# Redesigning a minibinder for a MoaD/ThiS family protein

The target was a MoaD/ThiS family protein from a Pseudomonadota bacterium.

Target sequence: MTITLKTFANIRDIVGARELTIELPAGARLGDLFEYLTQTFGKNFDRQIRNQITGEMVPFLILVNDVAFRSTQDMEQPLHHGDVVTIMIPFDGG

Starting minibinder: GKDVFYVDLEGDDDDLEYIKLVLKAAKQLKNPEVYFNSPGLSSEYKEYIKKFAKENPSVKIFFVKLQ

Predicted structure:
Amino acid sequence: MTITLKTFANIRDIVGARELTIELPAGARLGDLFEYLTQTFGKNFDRQIRNQITGEMVPFLILVNDVAFRSTQDMEQPLHHGDVVTIMIPFDGG
Amino acid sequence: GKDVFYVDLEGDDDDLEYIKLVLKAAKQLKNPEVYFNSPGLSSEYKEYIKKFAKENPSVKIFFVKLQ
């Protein structure tokens, strides 16, 4: 299945594009997207989404289409073909 | 508890799109507070955000100057 990642602010700098088309296995979830992004973009991306001391996800929001999800509790949310995802990481939240 | 977001725009031509997406997400939260770094905002963007705040009083919006 194909999803579109829209990027802004720090995420855009890391990805190097305003929009990225991503192929994921059927049945993939939000957590699978973030694992893909960490594998693809490495430490620069990982530092944006994880506390580097504890290893835990930092709190931020994700829009999937028009619906908001939280990084700290919604990683099992299923994705579907054609979904548009926006990552909204708070500045210097930790 | 509160859901606190800090927005510091980079002066990109699609910054208004990002503002709209942040505000759309904030409306879905129980107790949202959004802090916009004011020096990064044009008058046009500030007017949009102020209109949104009047129409959506459950979303607490602050204009701040980050150091």

All structures and binding effects described here were predicted by computer, and none was measured in a laboratory.

## Variant 1: Positions 3, 28 and 29

With Asp3Gln, Gln28Tyr and Leu29Tyr in place, the binder was predicted to perform far worse than the starting design, which remained the working design. On its first strand, Asp3 had formed a salt bridge with target Arg70. Gln28, on the first helix, had hydrogen-bonded to the backbone of target Asp66 and Ala68, while Leu29 just beyond it rested against target Leu61. The variant could not be placed reliably. The bulky tyrosines may have crowded this edge, but no replacement could be blamed individually.

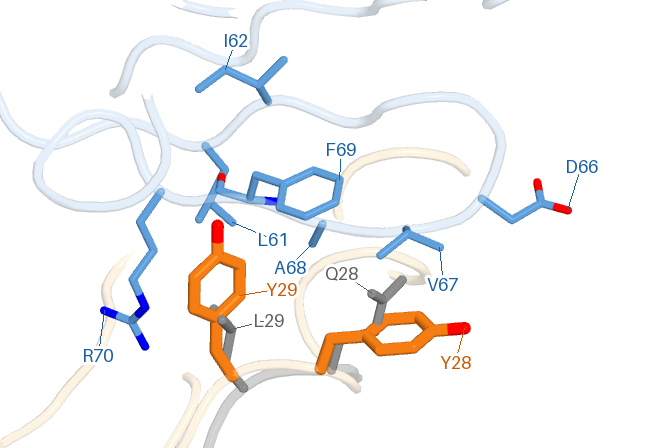
Gln28Tyr and Leu29Tyr laid onto the earlier pose near target Leu61, Asp66 and Ala68, with old side chains gray, new ones orange and target residues blue. The close-ups each come from a single predicted structure, whose polar contacts are dashed; the text counts only contacts that most of the models share.

## Variant 2: Positions 3, 6, 8 and 40

Together, Asp3Phe, Tyr6Pro, Asp8Arg and Gly40Asn stabilized the modelled complex, and this became the working design. Phe3 traded the salt bridge for a hydrophobic contact with target Leu61. Tyr6 had only grazed target Pro90 and Phe91, whereas Pro6 nestled against them and made a backbone hydrogen bond with Phe91. In the following loop, Arg8 lay against that ring, which Asp8 had hardly reached. Position 40 stayed off the interface.

Elsewhere, binder Lys24 gained target Leu63, and binder Glu10 no longer sat near the like-charged target Asp13. Better burial of hydrophobic surface was a plausible explanation, though the credit belonged to the set.

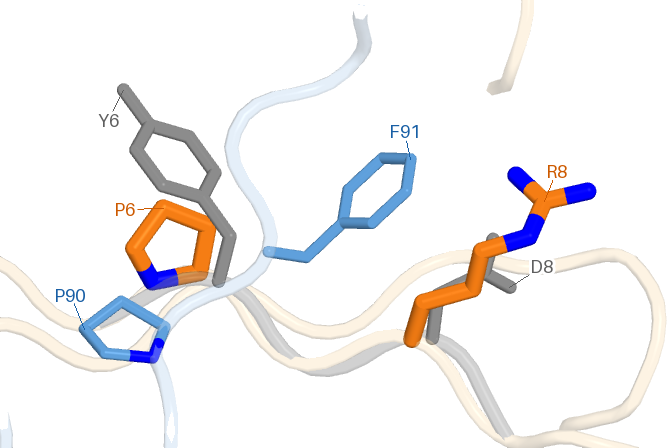
Tyr6Pro and Asp8Arg beside target Pro90 and Phe91.

## Variant 3: Position 24

I'd call Lys24Tyr a heavy loser for predicted binding, and it was dropped. From the first helix, the lysine had touched target Leu63 and formed a salt bridge with target Asp66. Tyrosine still met Asp66 but lost the charge pairing and the leucine. Lysine probably suited this spot because its flexible carbon chain can cover a hydrophobic neighbor while its tip reaches an acid.

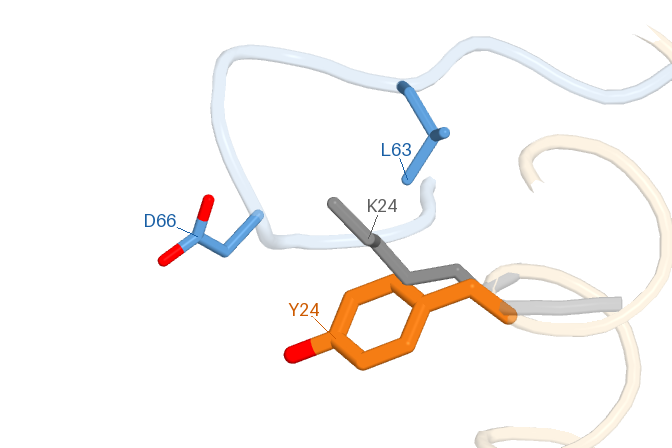
Lys24Tyr with target Leu63 and Asp66.

## Variant 4: Positions 8, 18 and 22

Carrying Arg8Met, Tyr18Leu and Val22Ala, the binder fell far behind the working design in the predictions. Met8 still touched target Phe91, and Leu18 kept the tyrosine's partners, target Phe8 and Met88. Ala22, however, scarcely reached Met88, which valine had covered. Binder Phe5 also lost target Met88 and Ile89, and Pro6 lost its backbone hydrogen bond. Shrinking the helix side chains may have loosened the adjacent strand too. The set was discarded.

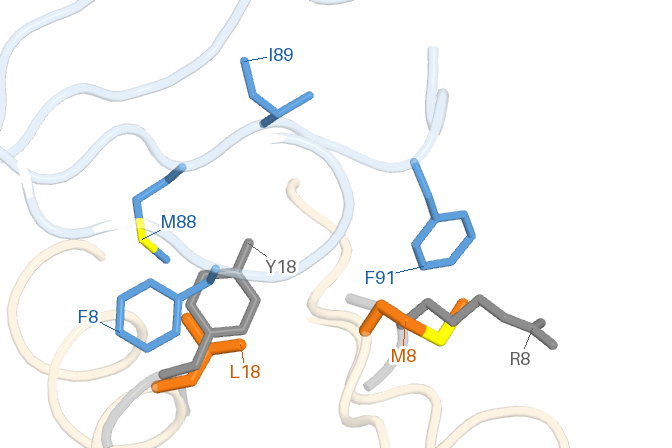
Tyr18Leu and Arg8Met among target Phe8, Met88, Ile89 and Phe91.

## Variant 5: Positions 6, 10 and 25

The outcome of Pro6Ile, Glu10Met and Ala25Trp was a much less stable modelled complex, so none was kept. Pro6 had held target Pro90 and Phe91, the loop residue Glu10 had touched target Ala9, and Ala25 had faced target Met88 from the helix. No dependable pose emerged. I suspected that tryptophan was too large for a space occupied by alanine, but the other replacements could have contributed.

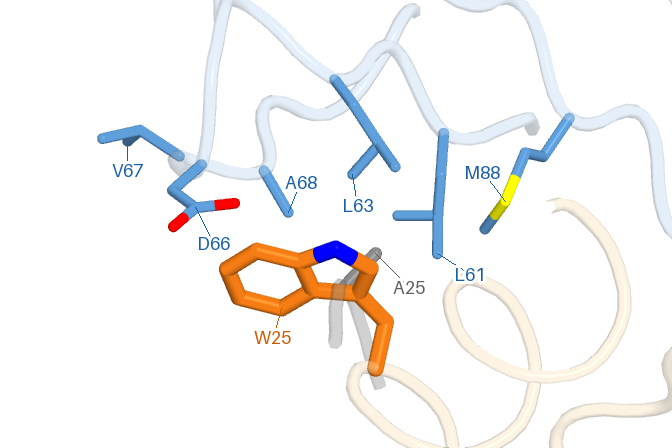
Ala25Trp near target Leu61, Leu63 and Met88.

## Variant 6: Position 21

I'd count Leu21Ile as a loser for predicted binding, and the leucine stayed. It had sat on the helix against target Phe8 and Leu63. Isoleucine kept these and also reached target Thr86 and Met88, so the contacts did not explain the decline. Its branch close to the backbone may have fitted the helix or the target surface less comfortably.

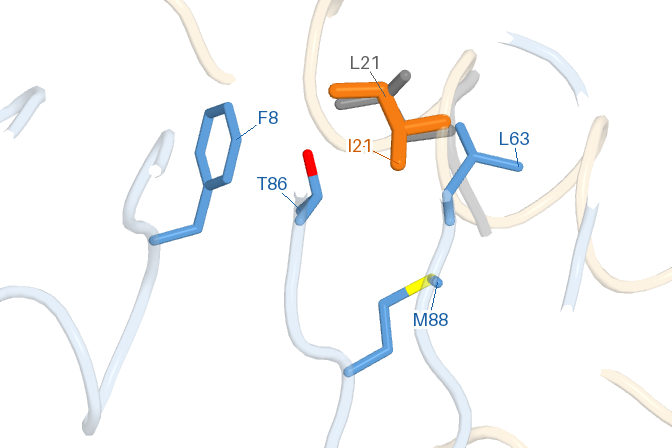
Leu21Ile among target Phe8, Leu63, Thr86 and Met88.

## Variant 7: Positions 2, 8 and 22

With Lys2Pro, Arg8Trp and Val22Ile, the binder outperformed the working design computationally and took its place. Position 2 had no lasting target contact before or after. Trp8 lay against target Phe91, as arginine had, and Ile22 took over valine's contact with target Met88. Although the partners were unchanged, a broad aromatic ring and a slightly larger aliphatic side chain may have covered them better. This variant alone could not apportion the gain.

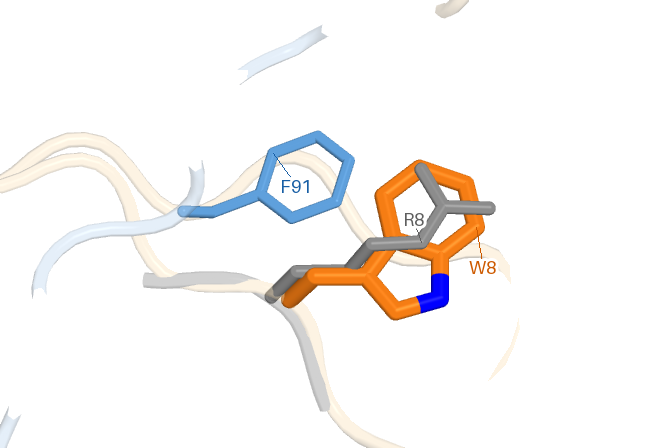
Arg8Trp next to target Phe91.

## Variant 8: Positions 3, 6 and 7

Phe3Tyr, Pro6Ala and Val7Leu, all on the first strand, sharply destabilized the predicted complex and were set aside. Phe3 had touched target Leu61 and Arg70, but tyrosine kept only the arginine. Ala6 lost proline's backbone hydrogen bond to target Phe91, and Leu7 lost valine's faint contact with the same residue. Proline restricts the backbone, so it may have been holding the strand in a shape suited to that bond.

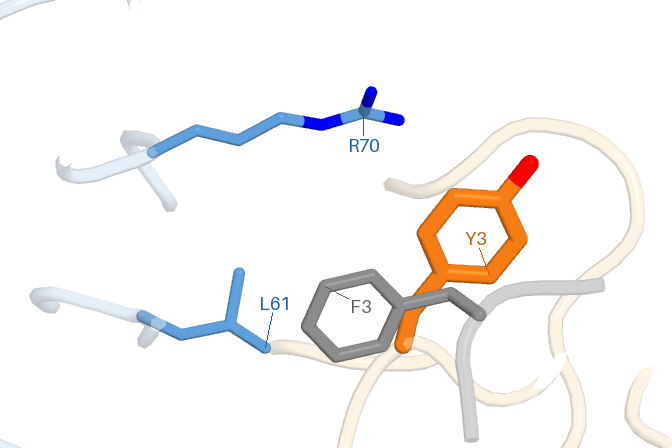
Phe3Tyr with target Leu61 and Arg70.

## Variant 9: Positions 3, 5, 7 and 25

I'd rate the combination of Phe3Ile, Phe5Ala, Val7Ile and Ala25Leu a major loser for predicted binding, and it went no further. Binder Phe5 had spanned target Leu61, Met88, Ile89 and Pro90, flanked by Phe3 at target Leu61 and Arg70 and by Val7 brushing target Phe91. Ala25 had fitted against target Leu63 and Met88. The variant had no trustworthy pose, perhaps because it removed aromatic bulk from the strand while adding bulk where the helix approached closely.

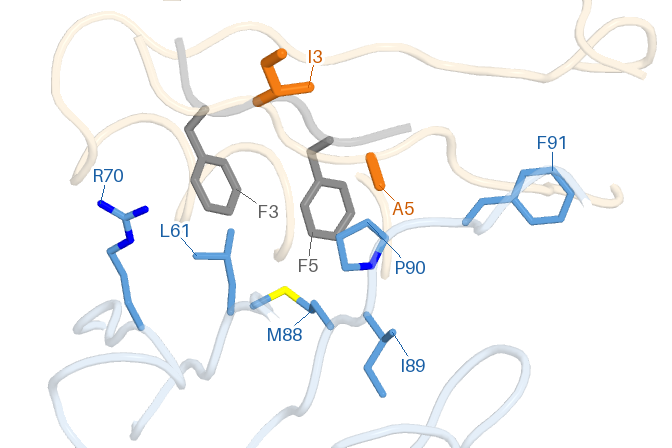
Phe5Ala and Phe3Ile laid onto the earlier pose, near target Leu61, Arg70, Met88 and Pro90.

## Variant 10: Positions 5, 6 and 17

With Phe5Glu, Pro6Ala and Glu17Asp in place, the binder was predicted to underperform by a wide margin, and the working design stood. The replacements put a charge where Phe5 had covered a hydrophobic patch and removed the proline bonded to target Phe91. They also shortened Glu17, a helix residue that had paired with target Lys6 and touched target Phe8. Any of these might explain why no convincing pose was found.

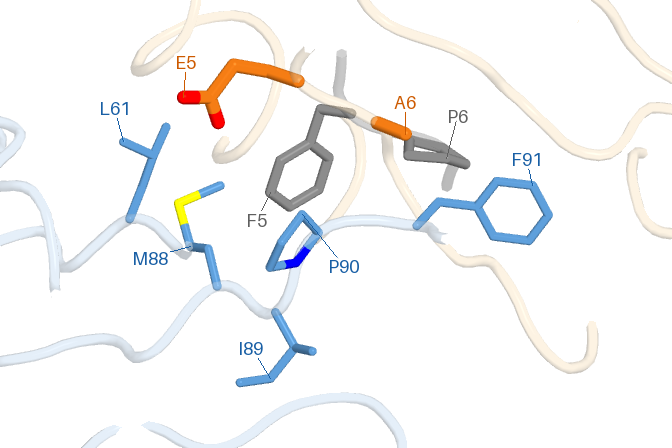
Phe5Glu and Pro6Ala near target Leu61, Met88, Pro90 and Phe91.

## Variant 11: Position 8

Trp8Arg on its own destabilized the modelled complex, so tryptophan was retained. The restored arginine made no steady target contact, where tryptophan had leaned on target Phe91, and binder Pro6 lost its backbone hydrogen bond as well. This supported a share for Trp8 in the gain of variant 7, possibly through steadying Phe91 beside the strand.

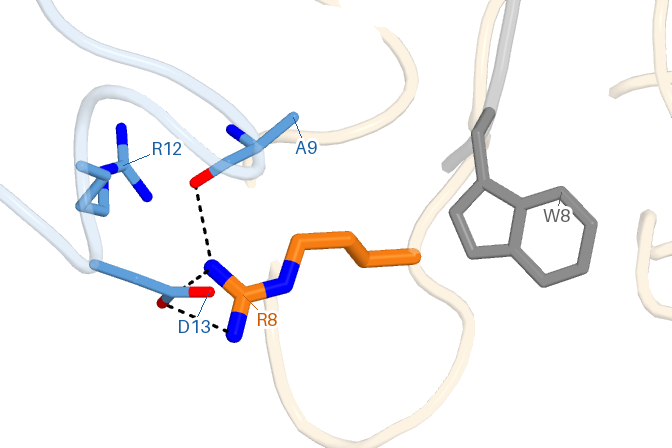
Trp8Arg, with the old binder laid onto the new pose, and target Ala9, Arg12 and Asp13.

## Variant 12: Position 37

I'd call Asn37Asp a winner for predicted binding, and it joined the working design. This position lay on the binder's second strand, and neither side chain made sustained contact with the target. The contacts therefore offered no explanation, although an indirect effect on the fold or overall charge was possible.

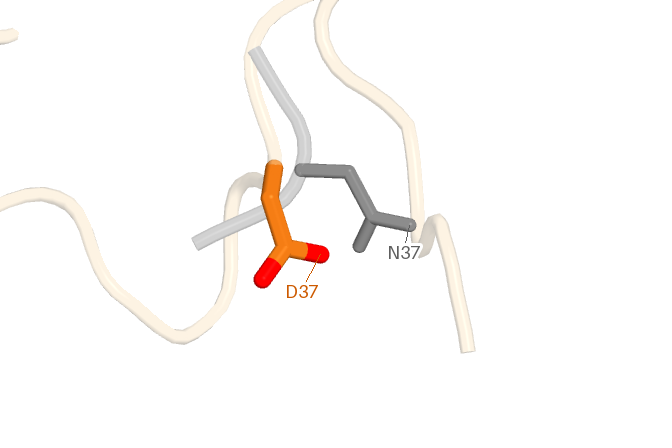
Asn37Asp, with no target residue near enough to draw.

## Variant 13: Position 21

With Leu21Asn, the binder trailed the working design in the predictions, and the replacement was rejected. Asparagine kept target Leu63 and picked up target Thr86, but let go of target Phe8. A polar amide is usually a poor partner for such hydrophobic surroundings. Since isoleucine had also fallen short, leucine's shape seemed to matter along with its greasiness.

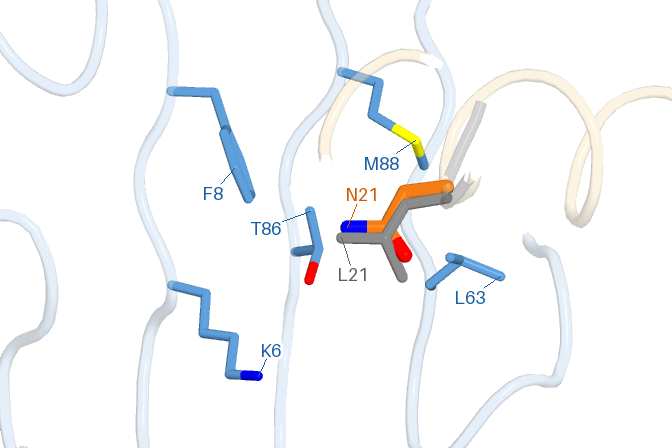
Leu21Asn among target Phe8, Leu63 and Thr86.

## Variant 14: Positions 2, 21, 39 and 67

The result of Pro2Lys, Leu21His, Pro39Arg and Gln67Asn was a greatly destabilized predicted complex, and the set was dropped. Loop positions 2 and 39 remained clear of the target. His21 kept target Phe8 and Leu63 and added Thr86, while the shorter Asn67 only skimmed target Phe91 and Gly93, where glutamine had rested on Phe91. Histidine may have fitted leucine's place poorly, but removing the prolines could also have affected the fold.

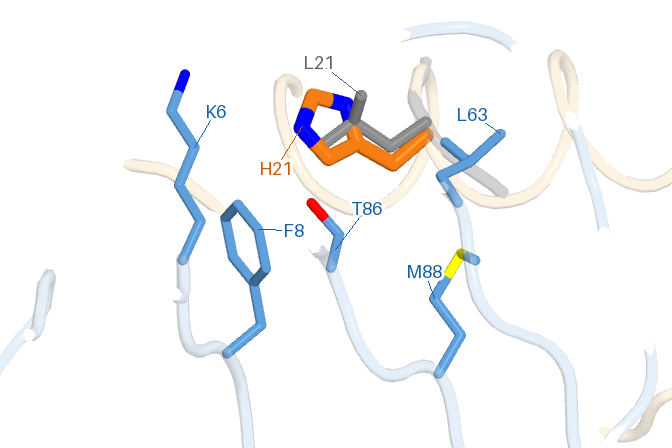
Leu21His among target Phe8, Leu63 and Thr86.

## Variant 15: Position 65

I'd judge Lys65Leu a loser for predicted binding, so lysine stayed. Neither residue at this loop position engaged the target steadily, but the neighboring binder Leu66 lost its contact with target Phe91. The added hydrophobic side chain may have rearranged the binder's tail.

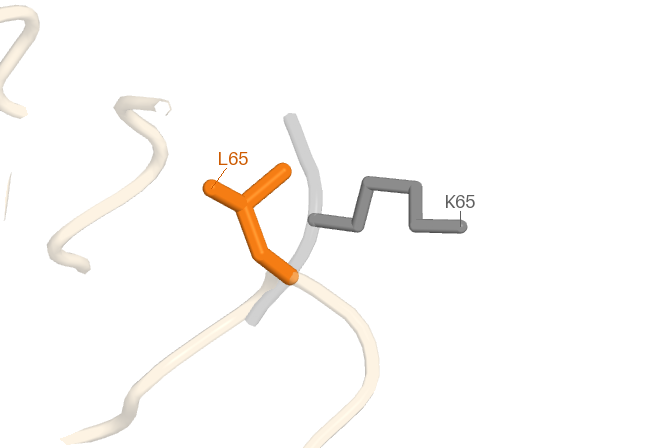
Lys65Leu, with no target residue within drawing range.

## Variant 16: Position 28

With Gln28Glu in place, the binder was predicted to do far worse than the working design, which was retained. Glutamine had lain against target Val67 and Ala68 and hydrogen-bonded to the backbone of Asp66 and Ala68. With glutamate, the binder could not be positioned with confidence. Despite its similar shape, charged glutamate cannot donate a hydrogen bond, and target Asp66 may have repelled it.

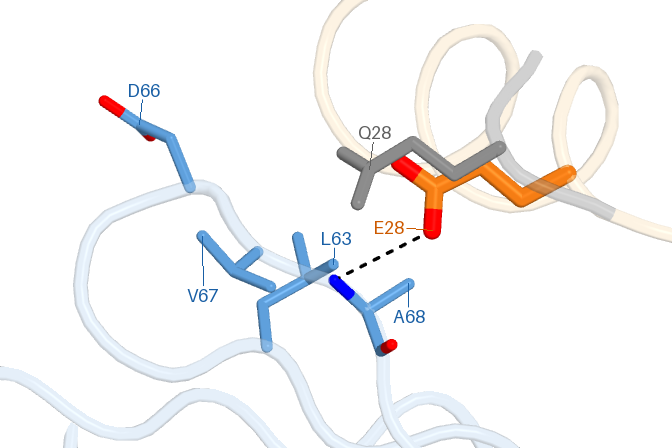
Gln28Glu beside target Asp66, Val67 and Ala68.

## Variant 17: Position 28

Gln28Asp severely destabilized the modelled complex and was not adopted. Again, glutamine's bonds to the target backbone gave way to an uncertain pose. Aspartate shares glutamate's charge and has less reach, so the results together suggested that this site depended on a neutral side chain able to donate a hydrogen bond.

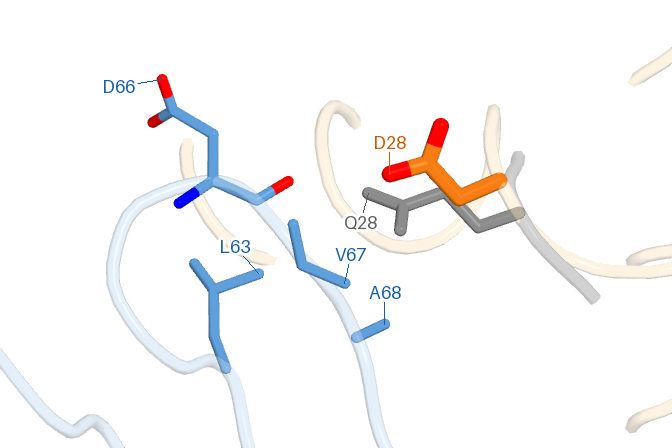
Gln28Asp beside target Asp66, Val67 and Ala68.

## Variant 18: Positions 3, 10, 17 and 67

I'd call Phe3Ile, Glu10Ala, Glu17Asp and Gln67Ala together a large loser for predicted binding, and they were left out. Ile3 kept target Arg70 but lost Leu61. Asp17 still touched target Phe8 but lacked the salt bridge to Lys6, probably for want of length. Ala10 and Ala67 made only glancing contact with target Ala9 and Phe91, respectively, and binder Tyr18 lost target Ala9. The decline may have been the sum of these separate losses.

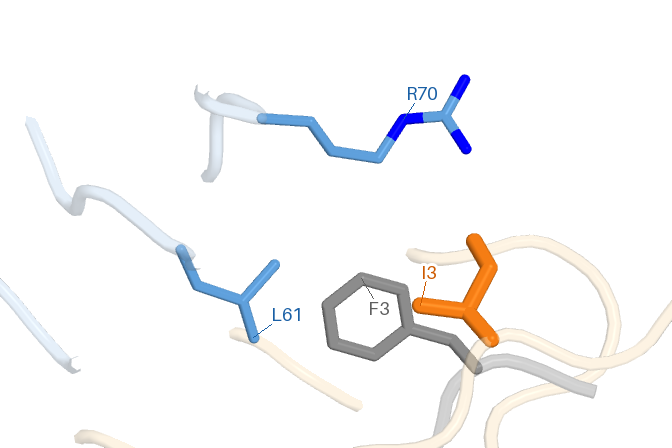
Phe3Ile with target Leu61 and Arg70.

## What the target wanted from a binder

The best design overall was variant 12, carrying Lys2Pro, Asp3Phe, Tyr6Pro, Asp8Trp, Val22Ile, Asn37Asp and Gly40Asn. It was predicted to bind far better than the starting design, with a confidently modelled interface.

Final sequence: GPFVFPVWLEGDDDDLEYIKLILKAAKQLKNPEVYFDSPNLSSEYKEYIKKFAKENPSVKIFFVKLQ

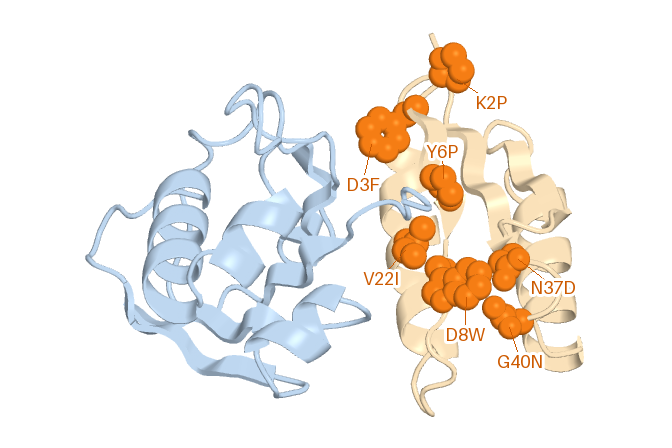
The final complex, with the target pale blue, the binder pale orange and side chains that differ from the start as orange spheres.

The predictions favored hydrophobic cover for the target's Phe8, Leu61, Leu63 and Met88. The binder's strand supplied aromatic Phe3 and Phe5, while its helix supplied Tyr18, Leu21, Ile22 and a small Ala25, followed by Leu29. Target Phe91 was held by the backbone of Pro6, the ring of Trp8 and the tail residues Leu66 and Gln67. Among these, only the preferences for Leu21 and Trp8 were tested singly.

Around that core, the predictions favored a neutral amide at binder position 28 for the target's backbone and a lysine at 24 for target Asp66. Binder Glu17 paired with target Lys6, and the binder's Asp12, Asp13 and Asp14, never varied, met target Arg12 and Arg18. Away from the interface, Asp37 and Lys65 were preferred.

The clearest things to avoid, by these predictions, were an acid at position 28, tyrosine at 24, and isoleucine or asparagine at 21. Enlarging Ala25, replacing Pro6 and removing the rings at 3 or 5 also looked risky, though each was tried only alongside other replacements.